# Tuning a minibinder against the arsenate reductase small subunit

The target is the small subunit of arsenate reductase (azurin) from Thermus.

Target sequence: MVVSRRKALVYLGVAGAPVAMRKVFAQGERVRVADLAGLVPLQPVSFSYPDEGSPAILLDMGRPTYMGVGPKKSIVAYSALCQHMGCPTAFDPKEKLLVCPCHMSLYDPSRGGLCLEGPSISRLPRIVLEVAGGSVYAVGVAYGLIYGRASNA

Starting binder: MADILDGLTDEQIELYAEMLDNDPEFMKYMDFTPREKAIFEALRELQKRYGREATPEEFRRYFQ

All structures and binding effects here are computed, not measured.

## Mutant 1: L15T and F26A

Q: I need a binder predicted to be at least as good as the starting baseline. Does L15T/F26A clear that bar?

A: Yes, it is predicted to surpass it. In the binder's first helix, the smaller, polar Thr15 keeps leucine's contacts with target Leu114 and Arg123. Loop residue Ala26 gives up phenylalanine's contacts with target Thr65 and Tyr66. The binder shifts, bringing its Met30 to target Thr65 and its Asp31 into a salt bridge with target Arg63, which may explain the gain. Both changes carry forward.

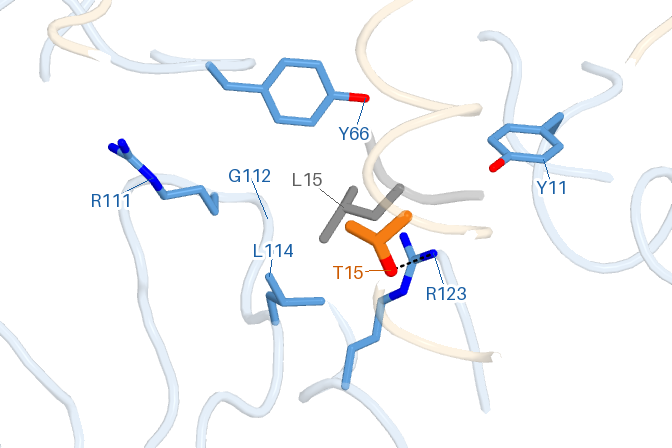
L15T near target Leu114 and Arg123, with the old side chain gray, the new one orange and target residues blue. These views use one predicted model apiece and draw its polar contacts as dashes; the description keeps to bonds found in a majority of the models.

## Mutant 2: E11N and E53K

Q: Is E11N/E53K a weaker or stronger predicted partner for the target?

A: Stronger, it appears. First-helix Asn11 still rests against target Ile121 and Ser122, but trades glutamate's salt bridge with target Arg123 for a hydrogen bond to that residue's backbone. A short amide may suit this loop better. Binder loop residue 53 leaves target Lys7 and Tyr11, and the pose moves again. Both changes join the baseline.

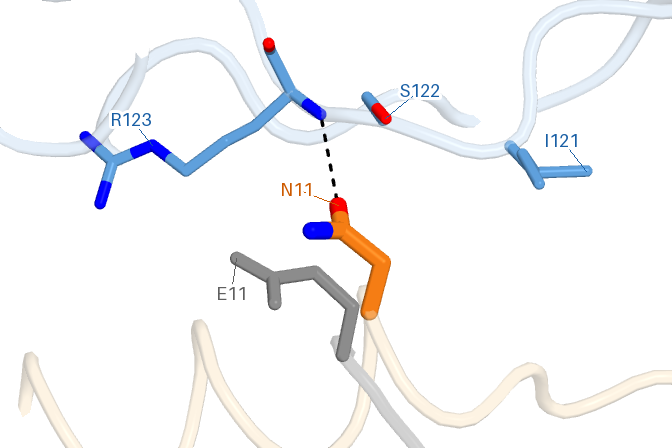
E11N beside target Ile121, Ser122 and Arg123.

## Mutant 3: E18L and A26I

Q: Would you expect E18L/A26I to loosen the binder's hold?

A: No, it is predicted to tighten it. First-helix Leu18 stays against target Tyr143 but loses glutamate's bonds to target Tyr66 and Arg123. Arg123 instead gains a salt bridge from binder Glu14 and a hydrogen bond from binder Thr15, while the binder's Ile26 reaches Tyr66, which alanine could not. Nonpolar cover for the tyrosines, with new polar partners for the arginine, plausibly helps. Both changes are kept.

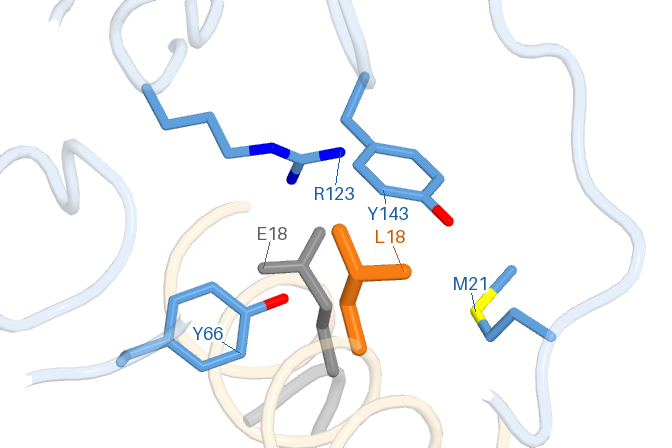
E18L among target Tyr66, Arg123 and Tyr143.

## Mutant 4: M19L and F32I

Q: Does M19L/F32I reach the baseline's predicted standard?

A: No, it falls far short in the prediction. In the baseline, first-helix Met19 touches target Tyr66 and Arg111, and binder loop residue Phe32 also lies against Arg111. The mutant yields no reliable placement. Branched side chains may fit here less well than a flexible methionine and a flat ring. Neither is kept.

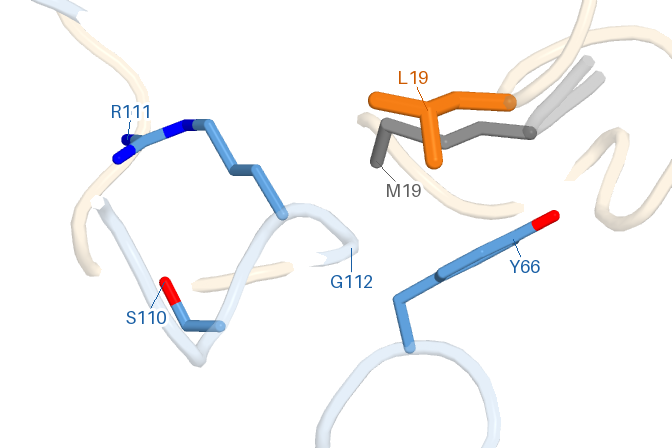
M19L near target Tyr66 and Arg111.

## Mutant 5: N22E and M30P

Q: Is N22E/M30P predicted to bind more weakly or more strongly?

A: Much more weakly, it appears. First-helix Glu22 keeps asparagine's hydrogen bond to target Tyr66, loses the one to target Tyr143, and forms salt bridges with target Arg123 and Arg126. Loop residue Pro30 abandons methionine's contacts with target Thr65, Tyr66 and Ser110. The binder shifts and its Asn11 and Gln12 lose contacts, which the new charge pairs apparently cannot offset. The baseline stands.

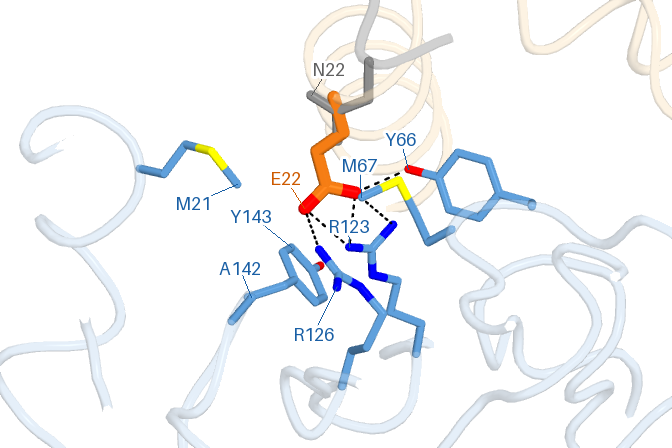
N22E with target Tyr66, Arg123, Arg126 and Tyr143.

## Mutant 6: L5A and D21A

Q: Would you expect L5A/D21A to loosen the hold?

A: Yes, it loosens in the model. Neither binder position, 5 in the opening loop or 21 in the first helix, steadily touches the target before or after. Yet binder Asn22 loses target Tyr66, and binder Met30 loses target Thr65, despite small gains elsewhere. Any effect is presumably indirect, and both changes are dropped.

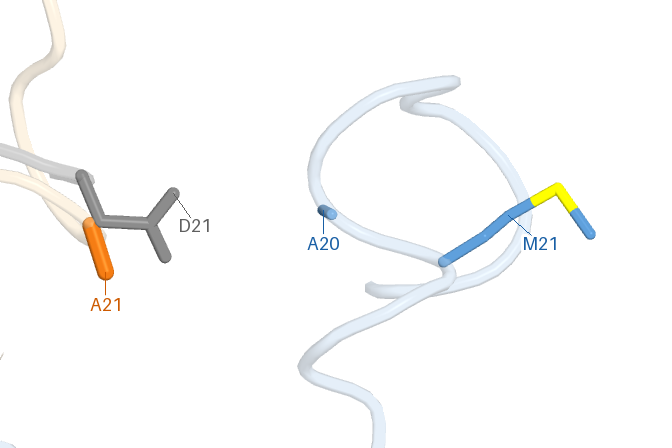
D21A near target Ala20 and Met21.

## Mutant 7: F32M and E36D

Q: Is F32M/E36D predicted to be at least as good as the baseline?

A: No, it is predicted to fall short. Second-helix Asp36 preserves glutamate's salt bridge with target Arg111, but loop residue Met32 loses phenylalanine's contact with it. Binder Met30 moves to that arginine, leaving target Thr65, Tyr66 and Ser110. The ring may help organize this binder loop. Neither change stays.

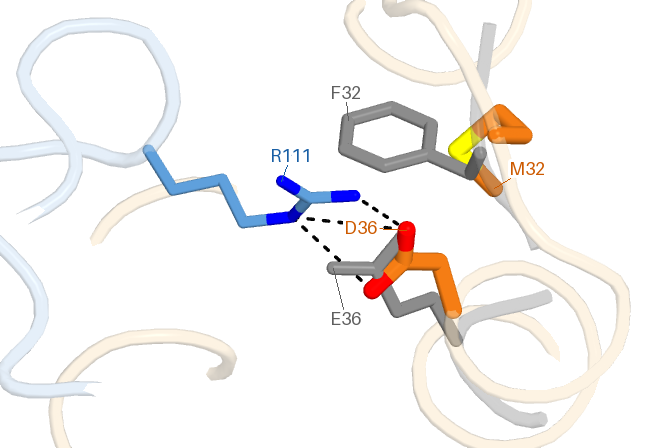
E36D and F32M around target Arg111.

## Mutant 8: E14D and K53R

Q: Does E14D/K53R make a weaker or stronger predicted partner?

A: Apparently neither. First-helix Asp14 retains glutamate's salt bridge with target Arg123, and binder loop residue 53 has no lasting target contact as lysine or arginine. Both changes preserve charge, which probably explains the tie. The baseline is retained.

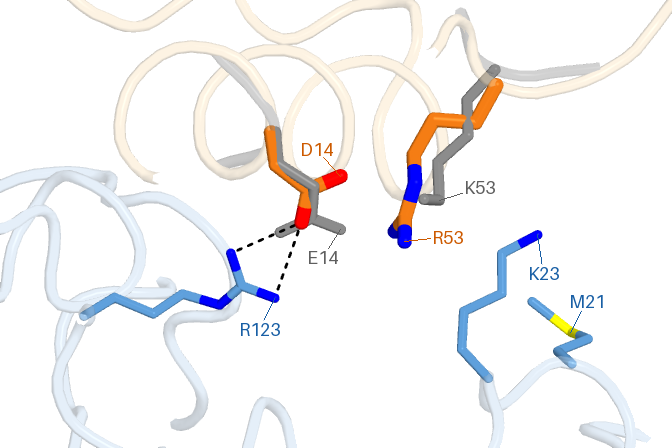
E14D and K53R, with target Met21, Lys23 and Arg123.

## Mutant 9: Q12D and D23P

Q: Should we expect Q12D/D23P to loosen the hold?

A: Yes, sharply, and no dependable pose is predicted. The baseline's first-helix Gln12 lies against target Leu114 and hydrogen-bonds to the backbone of Cys115 and Leu116 in the same strand. Aspartate is shorter and lacks the amide donor. Binder Asp23 only grazes target Tyr66, but proline could distort its loop. Both are discarded.

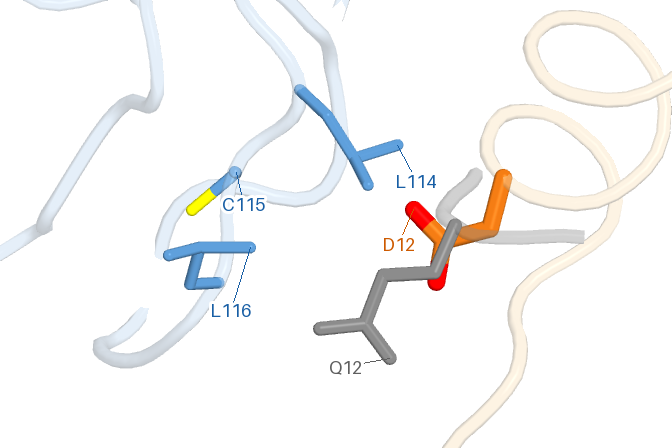
Q12D beside target Leu114, Cys115 and Leu116.

## Mutant 10: N11T and Q12I

Q: Does N11T/Q12I clear the bar of the baseline's predicted binding?

A: No, it is predicted to miss widely. Binder Thr11 hydrogen-bonds to the backbone of target Ile121 instead of Arg123. Binder Ile12 still touches target Leu114, but its nonpolar side chain cannot make glutamine's backbone bonds. Binder Glu14 also loses its salt bridge. These first-helix amides seem hard to replace, and both remain.

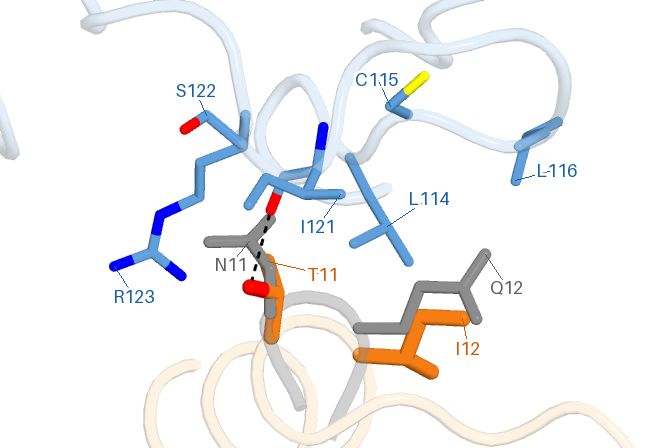
N11T and Q12I along target Leu114 to Leu116 and Ile121 to Arg123.

## Mutant 11: T15I and K53V

Q: Is T15I/K53V a weaker or stronger partner in the model?

A: Far weaker, it appears. Binder Ile15 touches target Leu114 and Arg123 as threonine does, but has no hydroxyl to bond with the arginine. Binder Asn11 and Glu14 lose their bonds to it too. Binder position 53 still makes no steady contact, so the disrupted polar network is the likelier cause. Neither change is adopted.

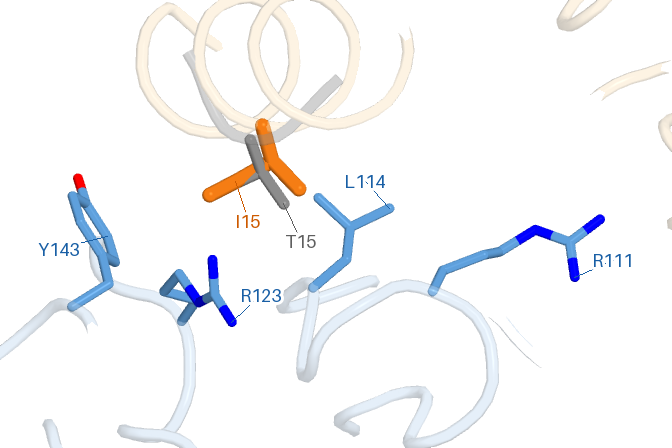
T15I near target Leu114 and Arg123.

## Mutant 12: N11Y and E36W

Q: Would you expect N11Y/E36W to loosen the hold?

A: Yes, the predicted loss is large, with no trustworthy placement. Tyrosine may be too bulky where binder Asn11 meets the backbone of target Arg123. Tryptophan, in the second helix, cannot form Glu36's salt bridge with target Arg111. Either could be responsible, and the baseline stands.

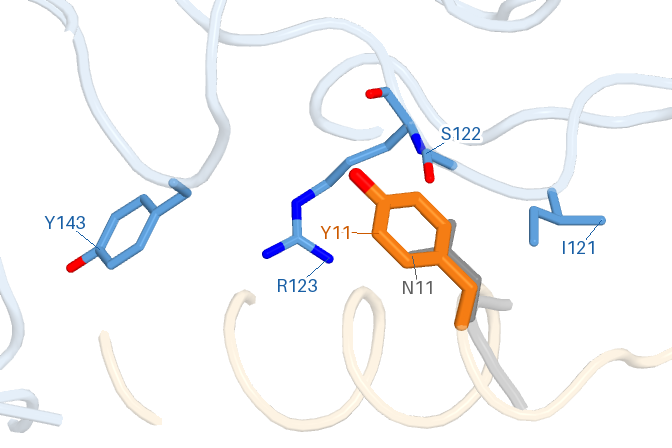
N11Y laid onto the baseline's pose, near target Ile121, Ser122 and Arg123.

## Mutant 13: D21S and N22E

Q: Does D21S/N22E at least match the baseline's predicted binding?

A: No, it comes up short in the model. Binder position 21 remains without a steady contact. Binder Glu22 touches target Tyr66, Met67 and Tyr143, but keeps only asparagine's hydrogen bond to Tyr143. Binder Glu14 loses its salt bridge as well. A longer, charged side chain may fit these tyrosines less well. Both changes are dropped.

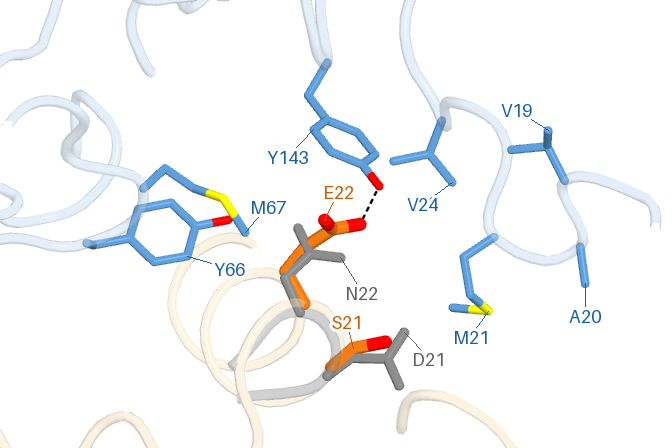
N22E and D21S near target Tyr66, Met67 and Tyr143.

## Mutant 14: T15D and N22I

Q: Is T15D/N22I predicted to be the weaker or stronger partner?

A: Much the weaker, apparently, and its position on the target is unresolved. Aspartate at binder position 15 might attract target Arg123, but would put a charge where threonine meets nonpolar target Leu114. Isoleucine cannot reproduce binder Asn22's hydrogen bonds to target Tyr66 and Tyr143. Neither carries forward.

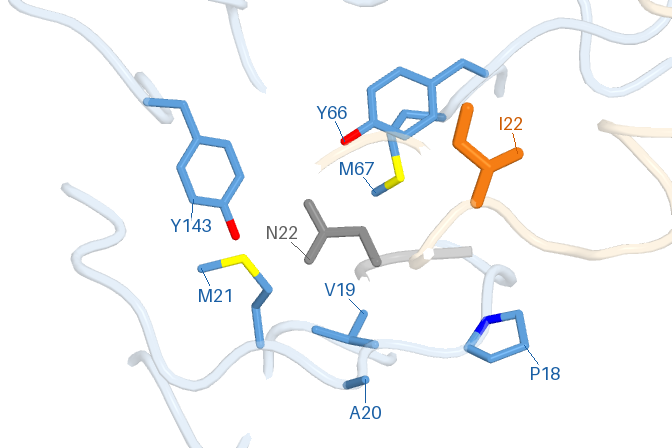
N22I laid onto the baseline's pose, near target Tyr66 and Tyr143.

## Mutant 15: M30P and D31G

Q: Do you expect M30P/D31G to loosen the hold?

A: Yes, the modelled hold loosens greatly. Binder Pro30 again loses methionine's contacts with target Thr65, Tyr66 and Ser110. Its loop neighbor Gly31 keeps a backbone hydrogen bond to target Arg111 but forfeits aspartate's salt bridge with target Arg63. The pose shifts, suggesting that these side chains help seat the loop. The baseline is unchanged.

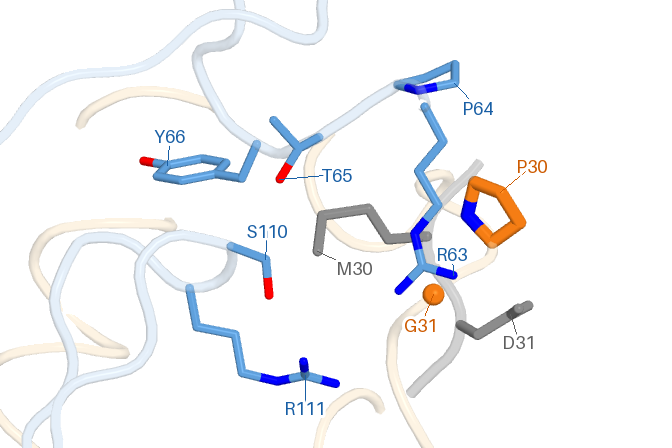
M30P and D31G beside target Arg63, Thr65, Tyr66, Ser110 and Arg111.

## Mutant 16: N11S and T15L

Q: Does N11S/T15L meet the baseline's predicted standard?

A: No, it is predicted to fall far below, with no convincing pose. Binder Asn11 and Thr15 both hydrogen-bond to target Arg123 in the baseline. Serine may be too short to do so, and leucine, the starting residue at 15, has no polar group. Neither change is kept.

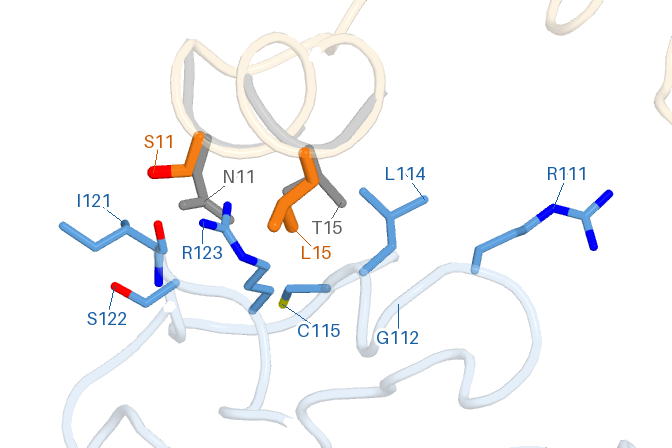
T15L and N11S laid onto the baseline's pose, near target Leu114, Ser122 and Arg123.

## Mutant 17: N11L and N22D

Q: Does the model make N11L/N22D a weaker or stronger partner?

A: Far weaker, it appears. Binder Asp22 retains asparagine's bonds to target Tyr66 and Tyr143. Binder Leu11 still touches target Ile121 and Ser122 but loses the bond to the Arg123 backbone, and binder Glu14's salt bridge disappears. That points toward position 11, though the added charge at 22 could contribute. Both are discarded.

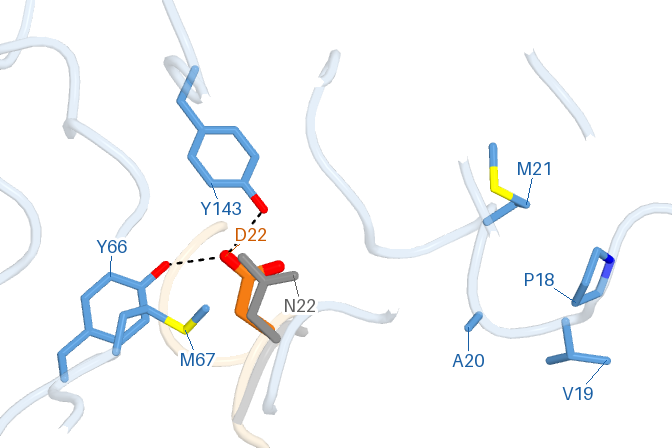
N22D with target Tyr66, Met67 and Tyr143.

## Mutant 18: T15L and M30P

Q: Would you expect T15L/M30P to loosen the hold?

A: Yes, greatly, according to the prediction. Binder Leu15 touches target Leu114 and Arg123 without threonine's hydrogen bond, and binder Pro30 once more has no steady contact. The binder shifts, gaining contacts with target Tyr66 while its Asn11 detaches from target Ile121 to Arg123. Both ends of the interface seem disturbed, and the baseline stands.

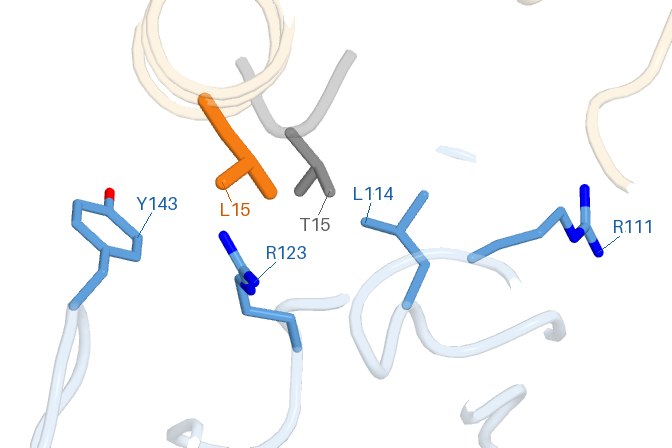
T15L near target Arg111, Leu114 and Arg123.

## Mutant 19: E14Q and D21S

Q: Is E14Q/D21S predicted to do at least as well as the baseline?

A: No, it falls far short in the model. Neutral Gln14 in the binder loses glutamate's salt bridge with target Arg123, while binder Ser21, like aspartate, makes no steady contact. Since Asp14 is tolerated in mutant 8, the lost charge is a plausible cause, although D21S cannot be cleared. Neither is kept.

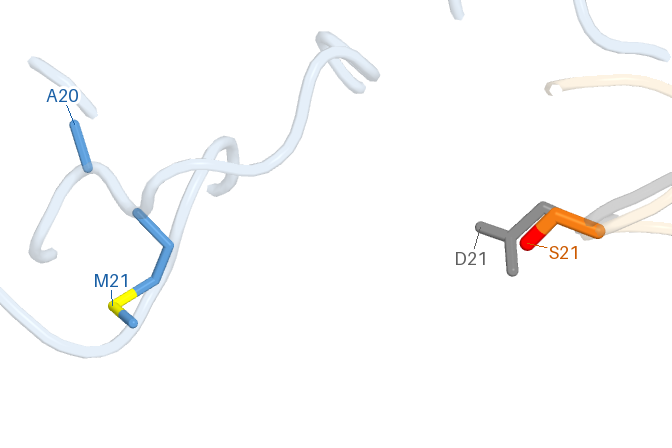
D21S near target Ala20 and Met21.

## What this target wants from a binder

The best design is mutant 3, carrying E11N, L15T, E18L, F26I and E53K relative to the start. It is predicted to bind far better than the starting binder, with a confidently modelled interface.

Final sequence: MADILDGLTDNQIETYALMLDNDPEIMKYMDFTPREKAIFEALRELQKRYGRKATPEEFRRYFQ

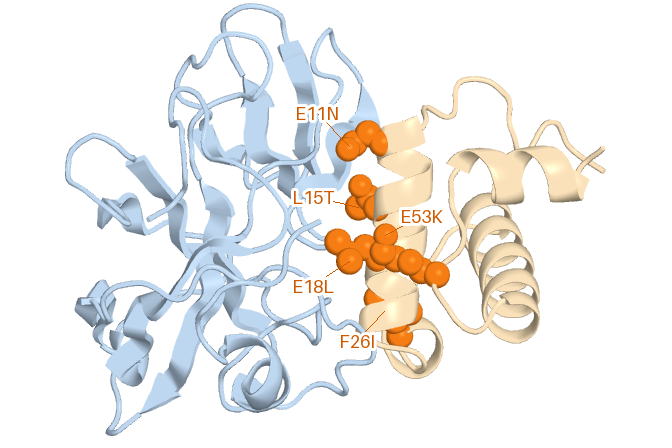
The final complex, with the target pale blue, the binder pale orange and side chains that differ from the start as orange spheres.

Because every mutant combines changes, preferences at single positions are inferences. Around target Arg123, the predictions favor a polar network from the binder's first helix: a short amide at 11, an acid at 14 and threonine's hydroxyl at 15. Binder Gln12 adds hydrogen bonds to the neighboring target strand, and binder Tyr16 rests against that strand's Leu114.

At target Tyr66 and Tyr143, they favor nonpolar contact from binder Leu18, Met19 and Ile26, with binder Asn22 bonding to both rings' hydroxyls. In the binder's following loop, they favor Tyr29 and Met30 against the target's Pro64 to Tyr66 stretch and an acid at 31 for target Arg63. Target Arg111 appears best served by a ring at binder position 32 and an acid at 36.

The predictions argue against nonpolar replacements at binder positions 11, 12, 15 and 22, neutralizing position 14, and proline at 30. Even position 21 calls for care: it makes no steady target contact, yet every mutant that replaces its aspartate is predicted to bind more weakly.